# An antibody Fv against cysteine proteinase inhibitor 8

The target is cysteine proteinase inhibitor 8 from Striga asiatica.

Target sequence: MSCCGSSSSCSVGSSGRVPWKPILKPRDSKVVGFGKFAASEYSKTMASNNEYLDFKSVTQGATRQVGSRLYVWIEIRARDLGHGGSTDRWRMDLYEEGGEKYLTSATKINN

Starting Fv, numbered sequentially along each chain: VH: QVQLVQSGGGVVQPGRSLKLSCLASGYNVGFHYMNWVKQRPGRGLEWIGRIHFGIDDIHYNQDFKDRFTISRDKSKNTLYLQMNSLRPEDTAVYYCARIGLFGLDDWGQGTLVTVSS VL: DIQMTQSPSTLSASVGDRVTITCKASENIFNALSWYQQKPGKAPKLLIYGASNLQTGVPSRFSGSGSGTDFTLTISSLQPDDFATYYCGQYDFESTTFGQGTKVEVK

The two are predicted to dock like this:
Amino acid sequence: MSCCGSSSSCSVGSSGRVPWKPILKPRDSKVVGFGKFAASEYSKTMASNNEYLDFKSVTQGATRQVGSRLYVWIEIRARDLGHGGSTDRWRMDLYEEGGEKYLTSATKINN
Amino acid sequence: QVQLVQSGGGVVQPGRSLKLSCLASGYNVGFHYMNWVKQRPGRGLEWIGRIHFGIDDIHYNQDFKDRFTISRDKSKNTLYLQMNSLRPEDTAVYYCARIGLFGLDDWGQGTLVTVSS
Amino acid sequence: DIQMTQSPSTLSASVGDRVTITCKASENIFNALSWYQQKPGKAPKLLIYGASNLQTGVPSRFSGSGSGTDFTLTISSLQPDDFATYYCGQYDFESTTFGQGTKVEVK
């Protein structure tokens, strides 16, 4: 049984495929670390457009271990300091492999 | 506005090749996977695969990996599907689509490919 | 691979009816399920993401529910614009699998 996001460790089953695991502790330091990484990577890429995301919190998410990759999606709250400073919800997808993180999606959630 | 504009379809003979294009605009392509989806006439949807524009990460449906190649050109914001050794069962509408919020949130208009003698 | 099974394959309904379509995953997919609407000659359109979240611009008569393996799309009061084929689809980062579709047609 895998338990990423709610603890500091995850294990891979016999086939290298595990089901999605909800993040039970969104304030856990590893989960917050994913959120900060996502906001930072978005900001680095979008700096020429004067977009800077100030990370506030992770509200929910899930993880899935597939072989050497830990896939993560999270919803974060972040403030765009470059465009009026509203706090919005963002869906961020990323994966971690070999000690490196890769931001694979960043989408503002419209209400 | 997200827009996915497709081109490159047509009628071809079995055994030939065809390359489909999908031009993306209205969003930062570097933050998304882009997908190809097949739909045979009167049939359901069948996922072919996806590529991430920013990090060049590719995943395929095994049924297509031997004859179909997905690629992209970041400078042109264009997704490609190279189809080789075409067969009559490849006759279909081919869609490109963006992955967003757990789903394919924006789709191209579709490109018809007809494989016949 | 994860298989998605929809029921029914075809559904006849009248304007004003409550319509329910189900989708069953062959393994636990948490809430990683989407619903799509497709009309003849048109591309599919995302309706519901994450099992229950309404995509922007989709009328509130559409709703989704479920988690794990069993999912439901509901149209609370069918409108003329809702006669179409509906697909469920799962997303696990490495693949996508669609149900076979449910055609909703005029009774």
């Amino acid at each position: 049984m895998s338990c990423c996001g709610s603890s500091s460790s995850c294990s891979v089953g016999s086939s290298g495929r595990v089901p999605w695991k909800p993040i039970l502790k969104p304030r856990d330091s590893k989960v917050v670390g994913f959120g900060k990484f996502a906001a930072s990577e978005y900001s680095k890429t979008m700096a020429s457009n004067n977009e800077y995301l100030d990370f506030k919190s992770v509200t929910q998410g899930a993880t899935r271990q597939v072989g050497s990759r830990l896939y993560v999606w999270i919803e974060i709250r972040a403030r765009d300091l470059g465009h009026g400073g509203s706090t919005d919800r963002w869906r961020m997808d990323l994966y971690e492999e070999g000690g490196e993180k890769y931001l694979t999606s960043a989408t503002k959630i419209n209400n | 506005q997200v827009q996915l504009v497709q081109s490159g379809g047509g009628v071809v003979q079995p055994g030939r090749s065809l390359k489909l294009s999908c031009l993306a605009s209205g969003y930062n392509v570097g933050f998304h996977y882009m997908n190809w989806v097949k739909q045979r006439p009167g049939r359901g949807l069948e996922w072919i695969g996806r590529i991430h524009f920013g990090i060049d990460d590719i995943h395929y449906n095994q049924d297509f990996k031997d004859r179909f190649t997905i690629s992209r050109d970041k400078s042109k914001n264009t997704l490609y599907l190279q189809m080789n050794s075409l067969r009559p069962e490849d006759t279909a509408v081919y869609y490109c689509a963006r992955i967003g919020l757990f789903g394919l949130d924006d789709w191209g208009q579709g490109t018809l490919v007809t494989v016949s003698s | 691979d994860i298989q998605m099974t929809q029921s029914p394959s075809t559904l006849s309904a009248s304007v004003g009816d409550r319509v329910t379509i189900t989708c069953k995953a062959s393994e636990n997919i948490f809430n990683a399920l989407s619903w799509y609407q497709q009309k003849p000659g048109k591309a599919p359109k995302l309706l519901i993401y994450g099992a229950s979240n309404l995509q922007t611009g989709v009328p509130s008569r559409f709703s989704g529910s479920g988690s794990g393996t069993d999912f439901t799309l509901t149209i609370s009061s069918l409108q003329p614009d809702d006669f179409a084929t509906y697909y469920c689809g799962q997303y696990d980062f490495e693949s996508t699998t669609f149900g076979q579709g449910t055609k909703v047609e005029v009774k």

All structures and changes in binding are computed predictions, and none has been checked by experiment.

## The VL loops and their VH neighbours

VL D92->W + VL F93->I makes predicted binding much weaker than in the starting Fv, which remains the current lead. There, VL D92 forms salt bridges with target R17 and R64, while VL F93 lies against target W20, Y71, V72 and D93. The new design has no reliable pose, so losing the charge, the ring or both could be responsible.

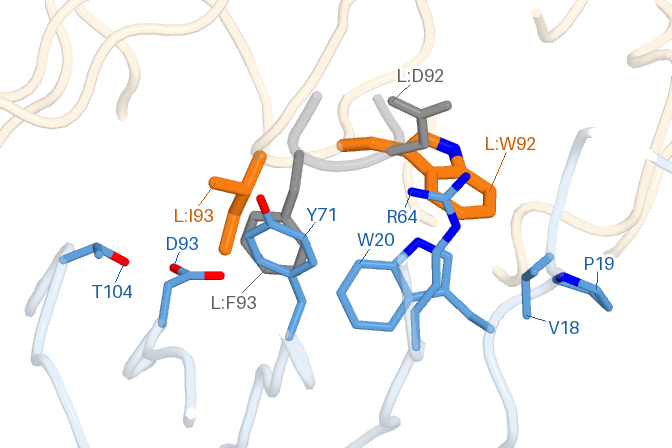
VL F93->I + VL D92->W near target W20, R64 and Y71, with old side chains gray, new ones orange and target residues blue. Dashes in these pictures mark polar contacts in a single prediction; the description keeps to bonds found in a majority of the models.

With VH F102->E + VL N31->W + VL D92->E, predicted binding is weaker. VH 102 trades packing against target W73 and R91 for a salt bridge to that arginine, and VL W31 settles against target W73. VL E92 keeps the aspartate's salt bridges but loses its packing and backbone hydrogen bond with target R64, while VL F30 leaves target A62. The gains apparently do not cover these losses.

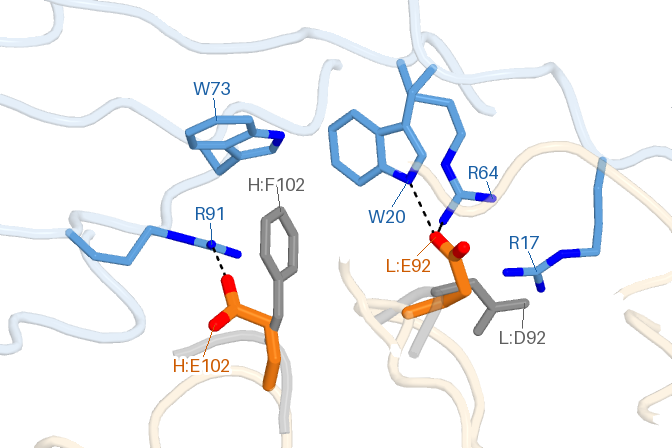
VL D92->E + VH F102->E with target R17, R64, W73 and R91.

Predicted binding is far weaker for VH N28->S + VH Y33->W + VL F93->Y. In the current lead, VH N28 only grazes target T45 and M46, and VH Y33 rests on target T104. Either enlarged aromatic could crowd its site, but the model cannot place the complex well enough to tell.

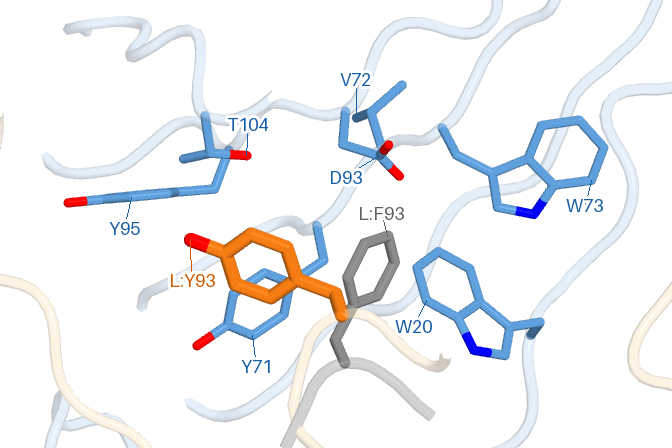
VL F93->Y among target W20, Y71, V72 and D93.

VH F31->D + VL F30->Y + VL F93->Y also gives much weaker predicted binding, with no dependable pose. VH F31 normally covers target Y42, T45, M46 and L103, and VL F30 meets target W20, P22 and A62. Each substitution brings a polar group to a largely nonpolar contact, where burying it may be costly.

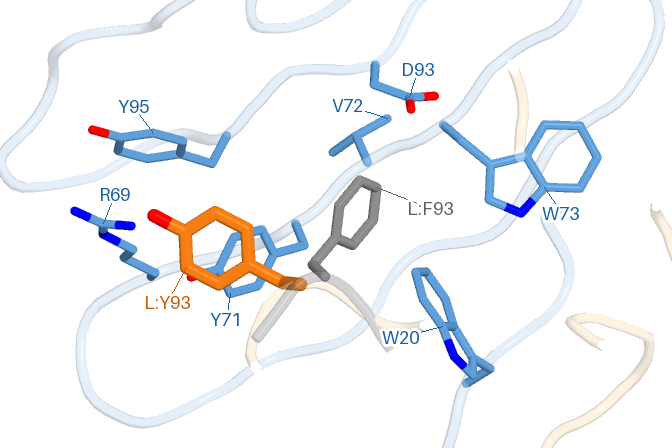
VL F93->Y, overlaid on the current lead's pose, near target W20, Y71 and W73.

For VL Y49->I + VL T56->Y + VL Y91->K, predicted binding weakens sharply. The original contacts are light: VL Y49 with target I109, VL T56 with target N110, and VL Y91 with target W20, R91 and D93. A lysine near target R91 might be repelled, though without a trustworthy pose that is speculation.

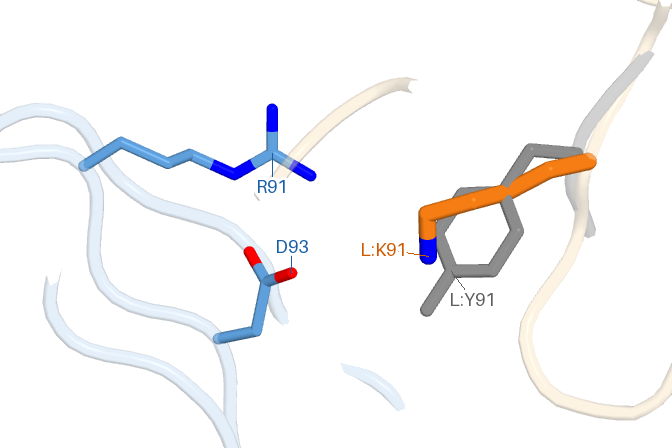
VL Y91->K, overlaid on the current lead's pose, beside target R91 and D93.

VH D57->N + VH L101->F + VL F93->W leaves predicted binding much weaker and the pose uncertain. Asparagine cannot keep the salt bridge from VH D57 to target R69. The other substitutions add bulk where packing already exists, including that of VH L101 against target R91 and T107, so crowding is also plausible.

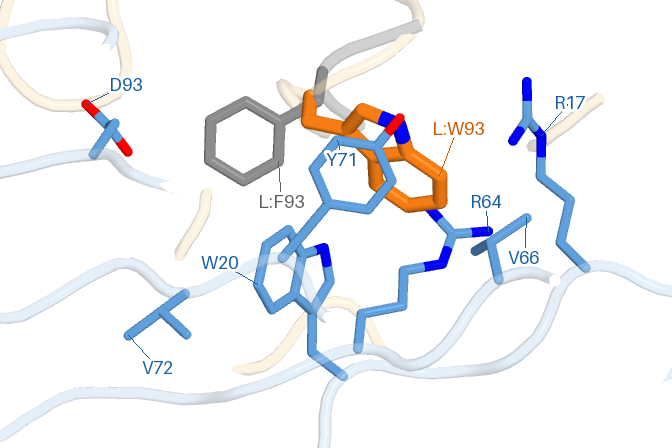
VL F93->W near target W20, R64, Y71 and V72.

Much weaker predicted binding follows VH Y33->Q + VL D92->T. The design gives up the ring lying on target T104 and the charge paired with target R17 and R64. No convincing complex emerges, and the effects cannot be separated.

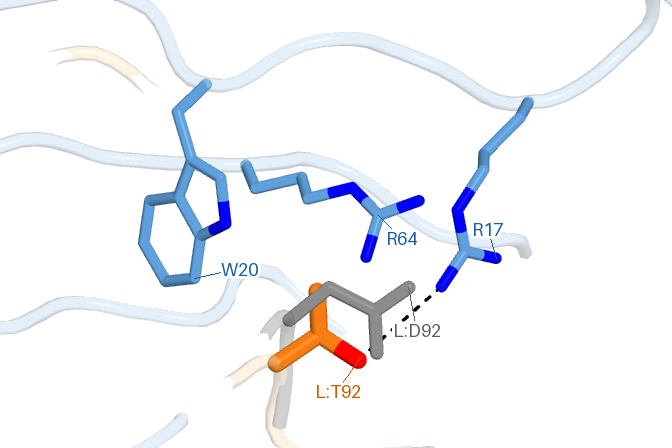
VL D92->T with target R17, W20 and R64.

## The VH loops along the target's strands

VH H32->Y + VH Y33->Q makes predicted binding far weaker. VH H32 only brushes target T104, S105 and T107, and the tyrosine cannot be reliably placed. Every design replacing VH Y33 has fared badly, which suggests its contact with target T104 matters, although it never changes alone.

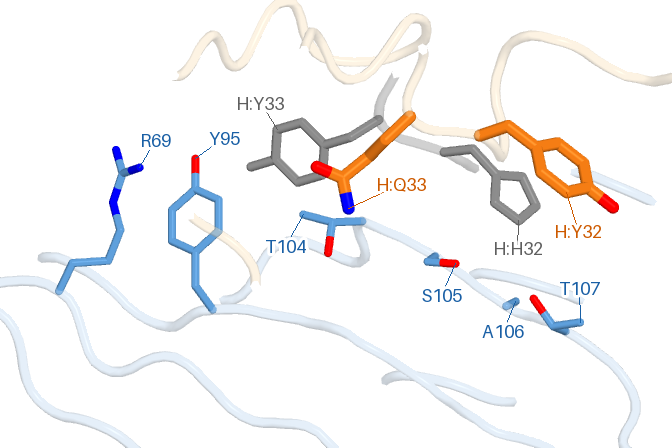
VH H32->Y + VH Y33->Q near target Y95, T104, S105 and T107.

Predicted binding is again much weaker with VH I55->F + VL Y91->H. Phenylalanine may fit poorly where VH I55 meets target Y95, or VL Y91 may matter more than its faint contacts imply. The pose is too uncertain to decide.

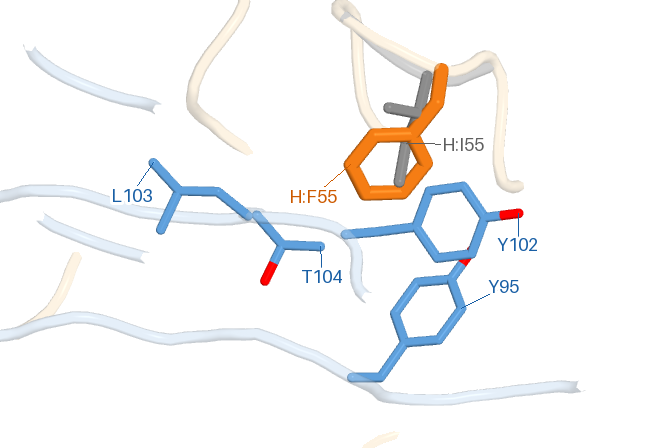
VH I55->F, overlaid on the current lead's pose, near target Y95 and Y102.

VH F31->I + VL T56->Q + VL F93->I yields far weaker predicted binding and no settled pose. VL T56 hardly reaches target N110, so suspicion falls on the rings removed from beside target Y42 and from the patch around target W20 and Y71. The starting Fv is still the current lead.

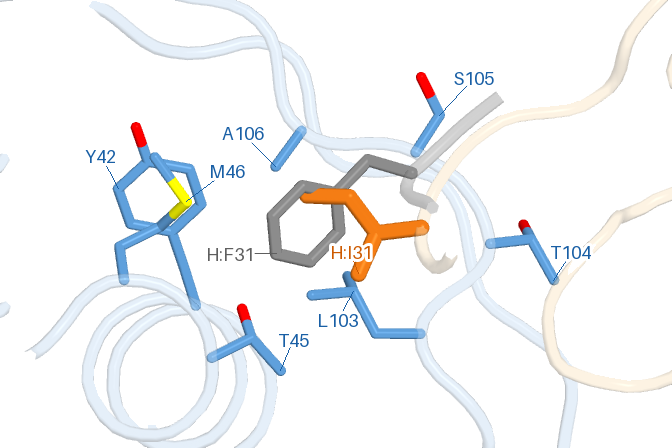
VH F31->I with target Y42, T45, M46 and L103.

With VH I55->L + VH L101->A, predicted binding is stronger, and this design becomes the current lead. VH 55 shifts its packing from target Y95 to Y102. VH A101 leaves target T107 but stays against target R91, adding a hydrogen bond to it through its own backbone. A smaller side chain may let the loop approach the strand more closely, though either substitution could supply the gain.

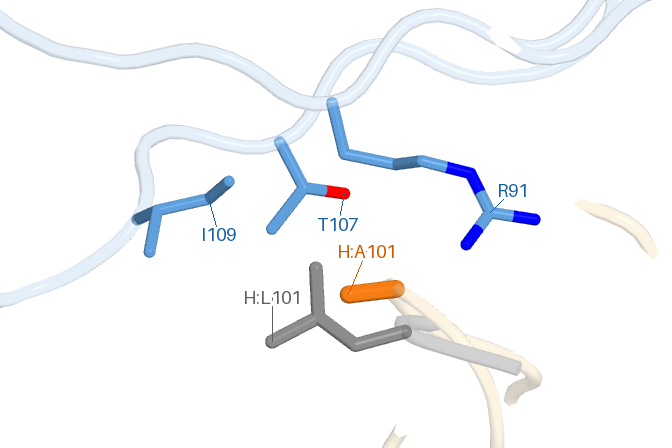
VH L101->A beside target R91, T107 and I109.

## The helix contact, CDR-H3 and the surrounding loops

VH F31->I + VL Y49->N leaves predicted binding essentially unchanged and is not carried forward. VH I31 holds target Y42 and T45 but releases M46 and L103. VL 49 loses its faint contact with target I109, while VL E27 gains packing against target R17. The ring at VH 31 looks dispensable, which points toward VL F93->I as the likelier problem when it accompanied VH F31->I earlier.

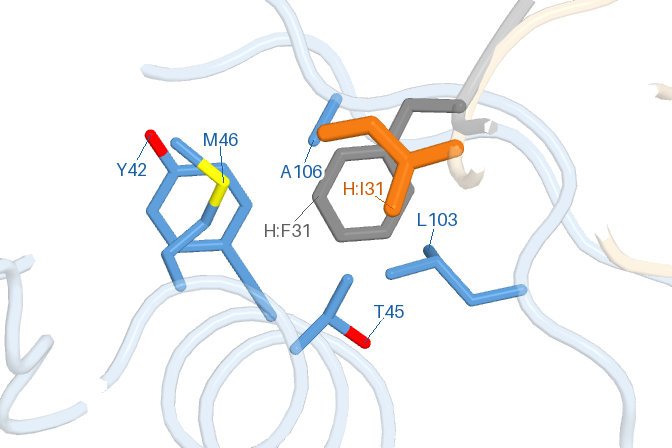
VH F31->I near target Y42, T45, M46 and L103.

Predicted binding becomes much weaker with VH D57->S + VL F30->W. Serine removes the salt bridge to target R69, and tryptophan must fit where VL F30 already nestles among target W20, P22, A62 and W73. Either could explain why no reliable pose is found.

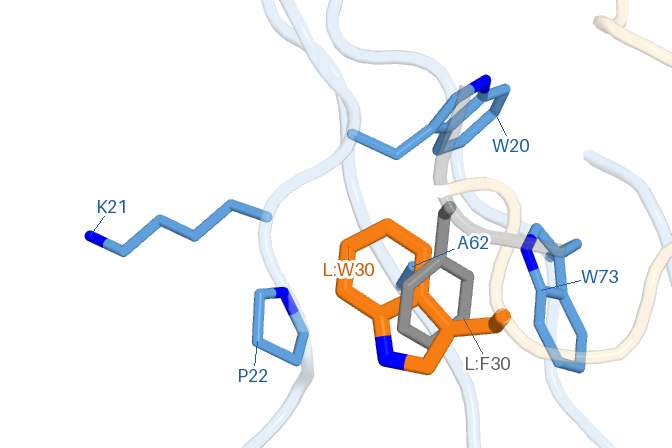
VL F30->W among target W20, P22, A62 and W73.

VH G100->L + VH D105->F gives stronger predicted binding, and both substitutions join the current lead. The contacts do not explain this: VH L100 only skims target S105 and T107, as the glycine did, and VH 105 makes no persistent target contact before or after. An effect on the shape of CDR-H3 is one possibility.

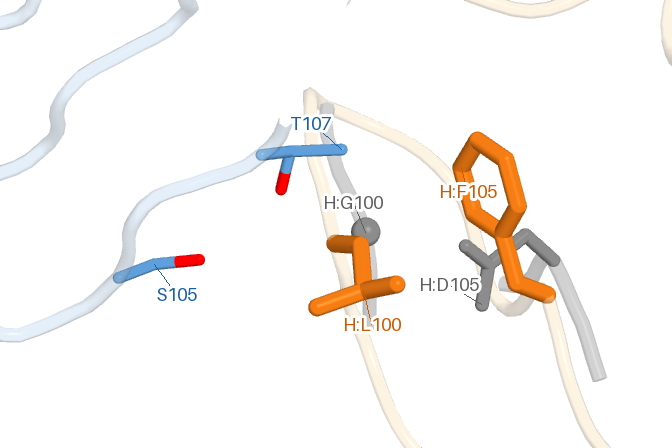
VH G100->L + VH D105->F with target S105 and T107.

For VH F31->Y + VH D57->L + VL E94->K, predicted binding is far weaker and the pose unresolved. VH 31 gains a hydroxyl near target Y42 and T45, and VH 57 again loses the charge that pairs with target R69. VL E94 had touched target V66 and hydrogen-bonded to target Y71; a lysine there probably sits poorly near target R64.

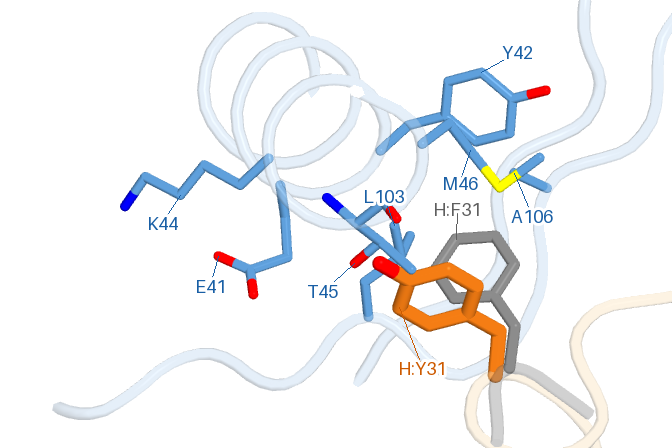
VH F31->Y, overlaid on the current lead's pose, near target Y42, T45 and L103.

VH F31->W + VL D92->S results in weaker predicted binding, so the current lead stays. VH W31 keeps the contacts with target Y42, T45 and L103, whereas VL S92 loses the salt bridges to target R17 and R64. Among other shifts, VL E94 replaces VL E27 as a partner of target R64, and VH F102 leaves target W73. The missing charge at VL 92 is a plausible cause, though it is not isolated.

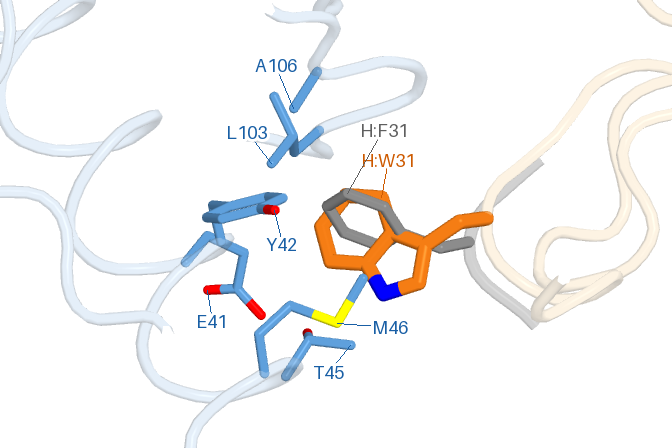
VH F31->W with target Y42, T45, M46 and L103.

Predicted binding is stronger with VH F31->K + VH I99->D + VL A32->S, which becomes the current lead. VH K31 retains only target T45, and VH D99 has no lasting target contact, but the new hydroxyl of VL S32 hydrogen-bonds to target R91. The VH A101 backbone gains hydrogen bonds to target S105 and T107, and VH F102 moves from target W73 to I109. These gains seem to outweigh the reduced packing at VH 31 and the lost links from VL E27 to target R64 and VL E94 to target V66.

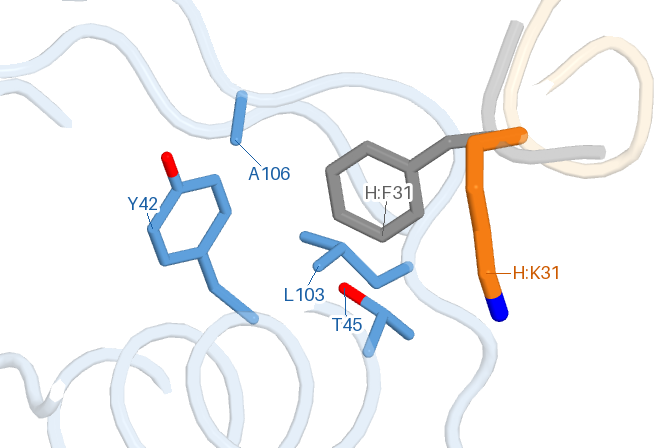
VH F31->K near target Y42, T45 and L103.

## The whole interface

This last design is the best overall, with predicted binding far stronger than at the start and a confidently modelled interface. It carries VH F31->K + VH I55->L + VH I99->D + VH G100->L + VH L101->A + VH D105->F + VL A32->S.

Final Fv: VH: QVQLVQSGGGVVQPGRSLKLSCLASGYNVGKHYMNWVKQRPGRGLEWIGRIHFGLDDIHYNQDFKDRFTISRDKSKNTLYLQMNSLRPEDTAVYYCARDLAFGLFDWGQGTLVTVSS VL: DIQMTQSPSTLSASVGDRVTITCKASENIFNSLSWYQQKPGKAPKLLIYGASNLQTGVPSRFSGSGSGTDFTLTISSLQPDDFATYYCGQYDFESTTFGQGTKVEVK

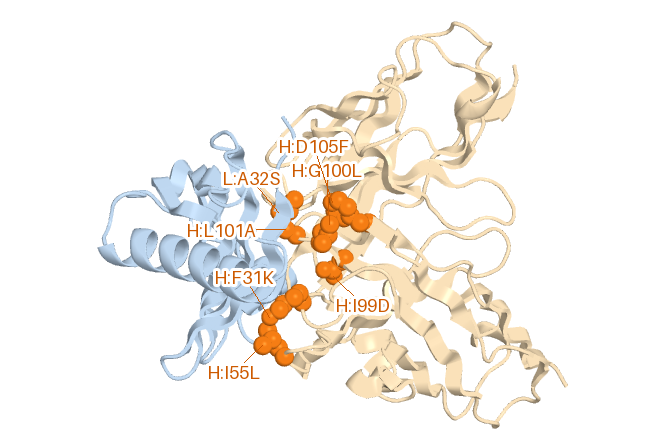
The final complex, with the target pale blue, the binder pale orange and side chains that differ from the start as orange spheres.

The predictions favor phenylalanines at VL 30 and VL 93 against the aromatic surface around target W20, Y71 and W73. They also favor acids facing the target's arginines: VL D92 and VL E27 at target R17, VL E94 at target R64, and VH D57 at target R69.

Along the strands, the preferred arrangement keeps VH Y33 and VH H52 on target T104, with leucine at VH 55 against target Y95 and Y102. Around target R91, it combines a small VH 101 whose backbone can hydrogen-bond, a phenylalanine at VH 102 and a hydroxyl at VL 32. VH 31 need not be aromatic.

Because substitutions always come in groups, these preferences are inferences. With that caution, the predictions argue against replacing VL F93, VL D92, VH Y33 or VH D57, even with a similar residue, and against enlarging VL F30 or reversing the charge of VL E94.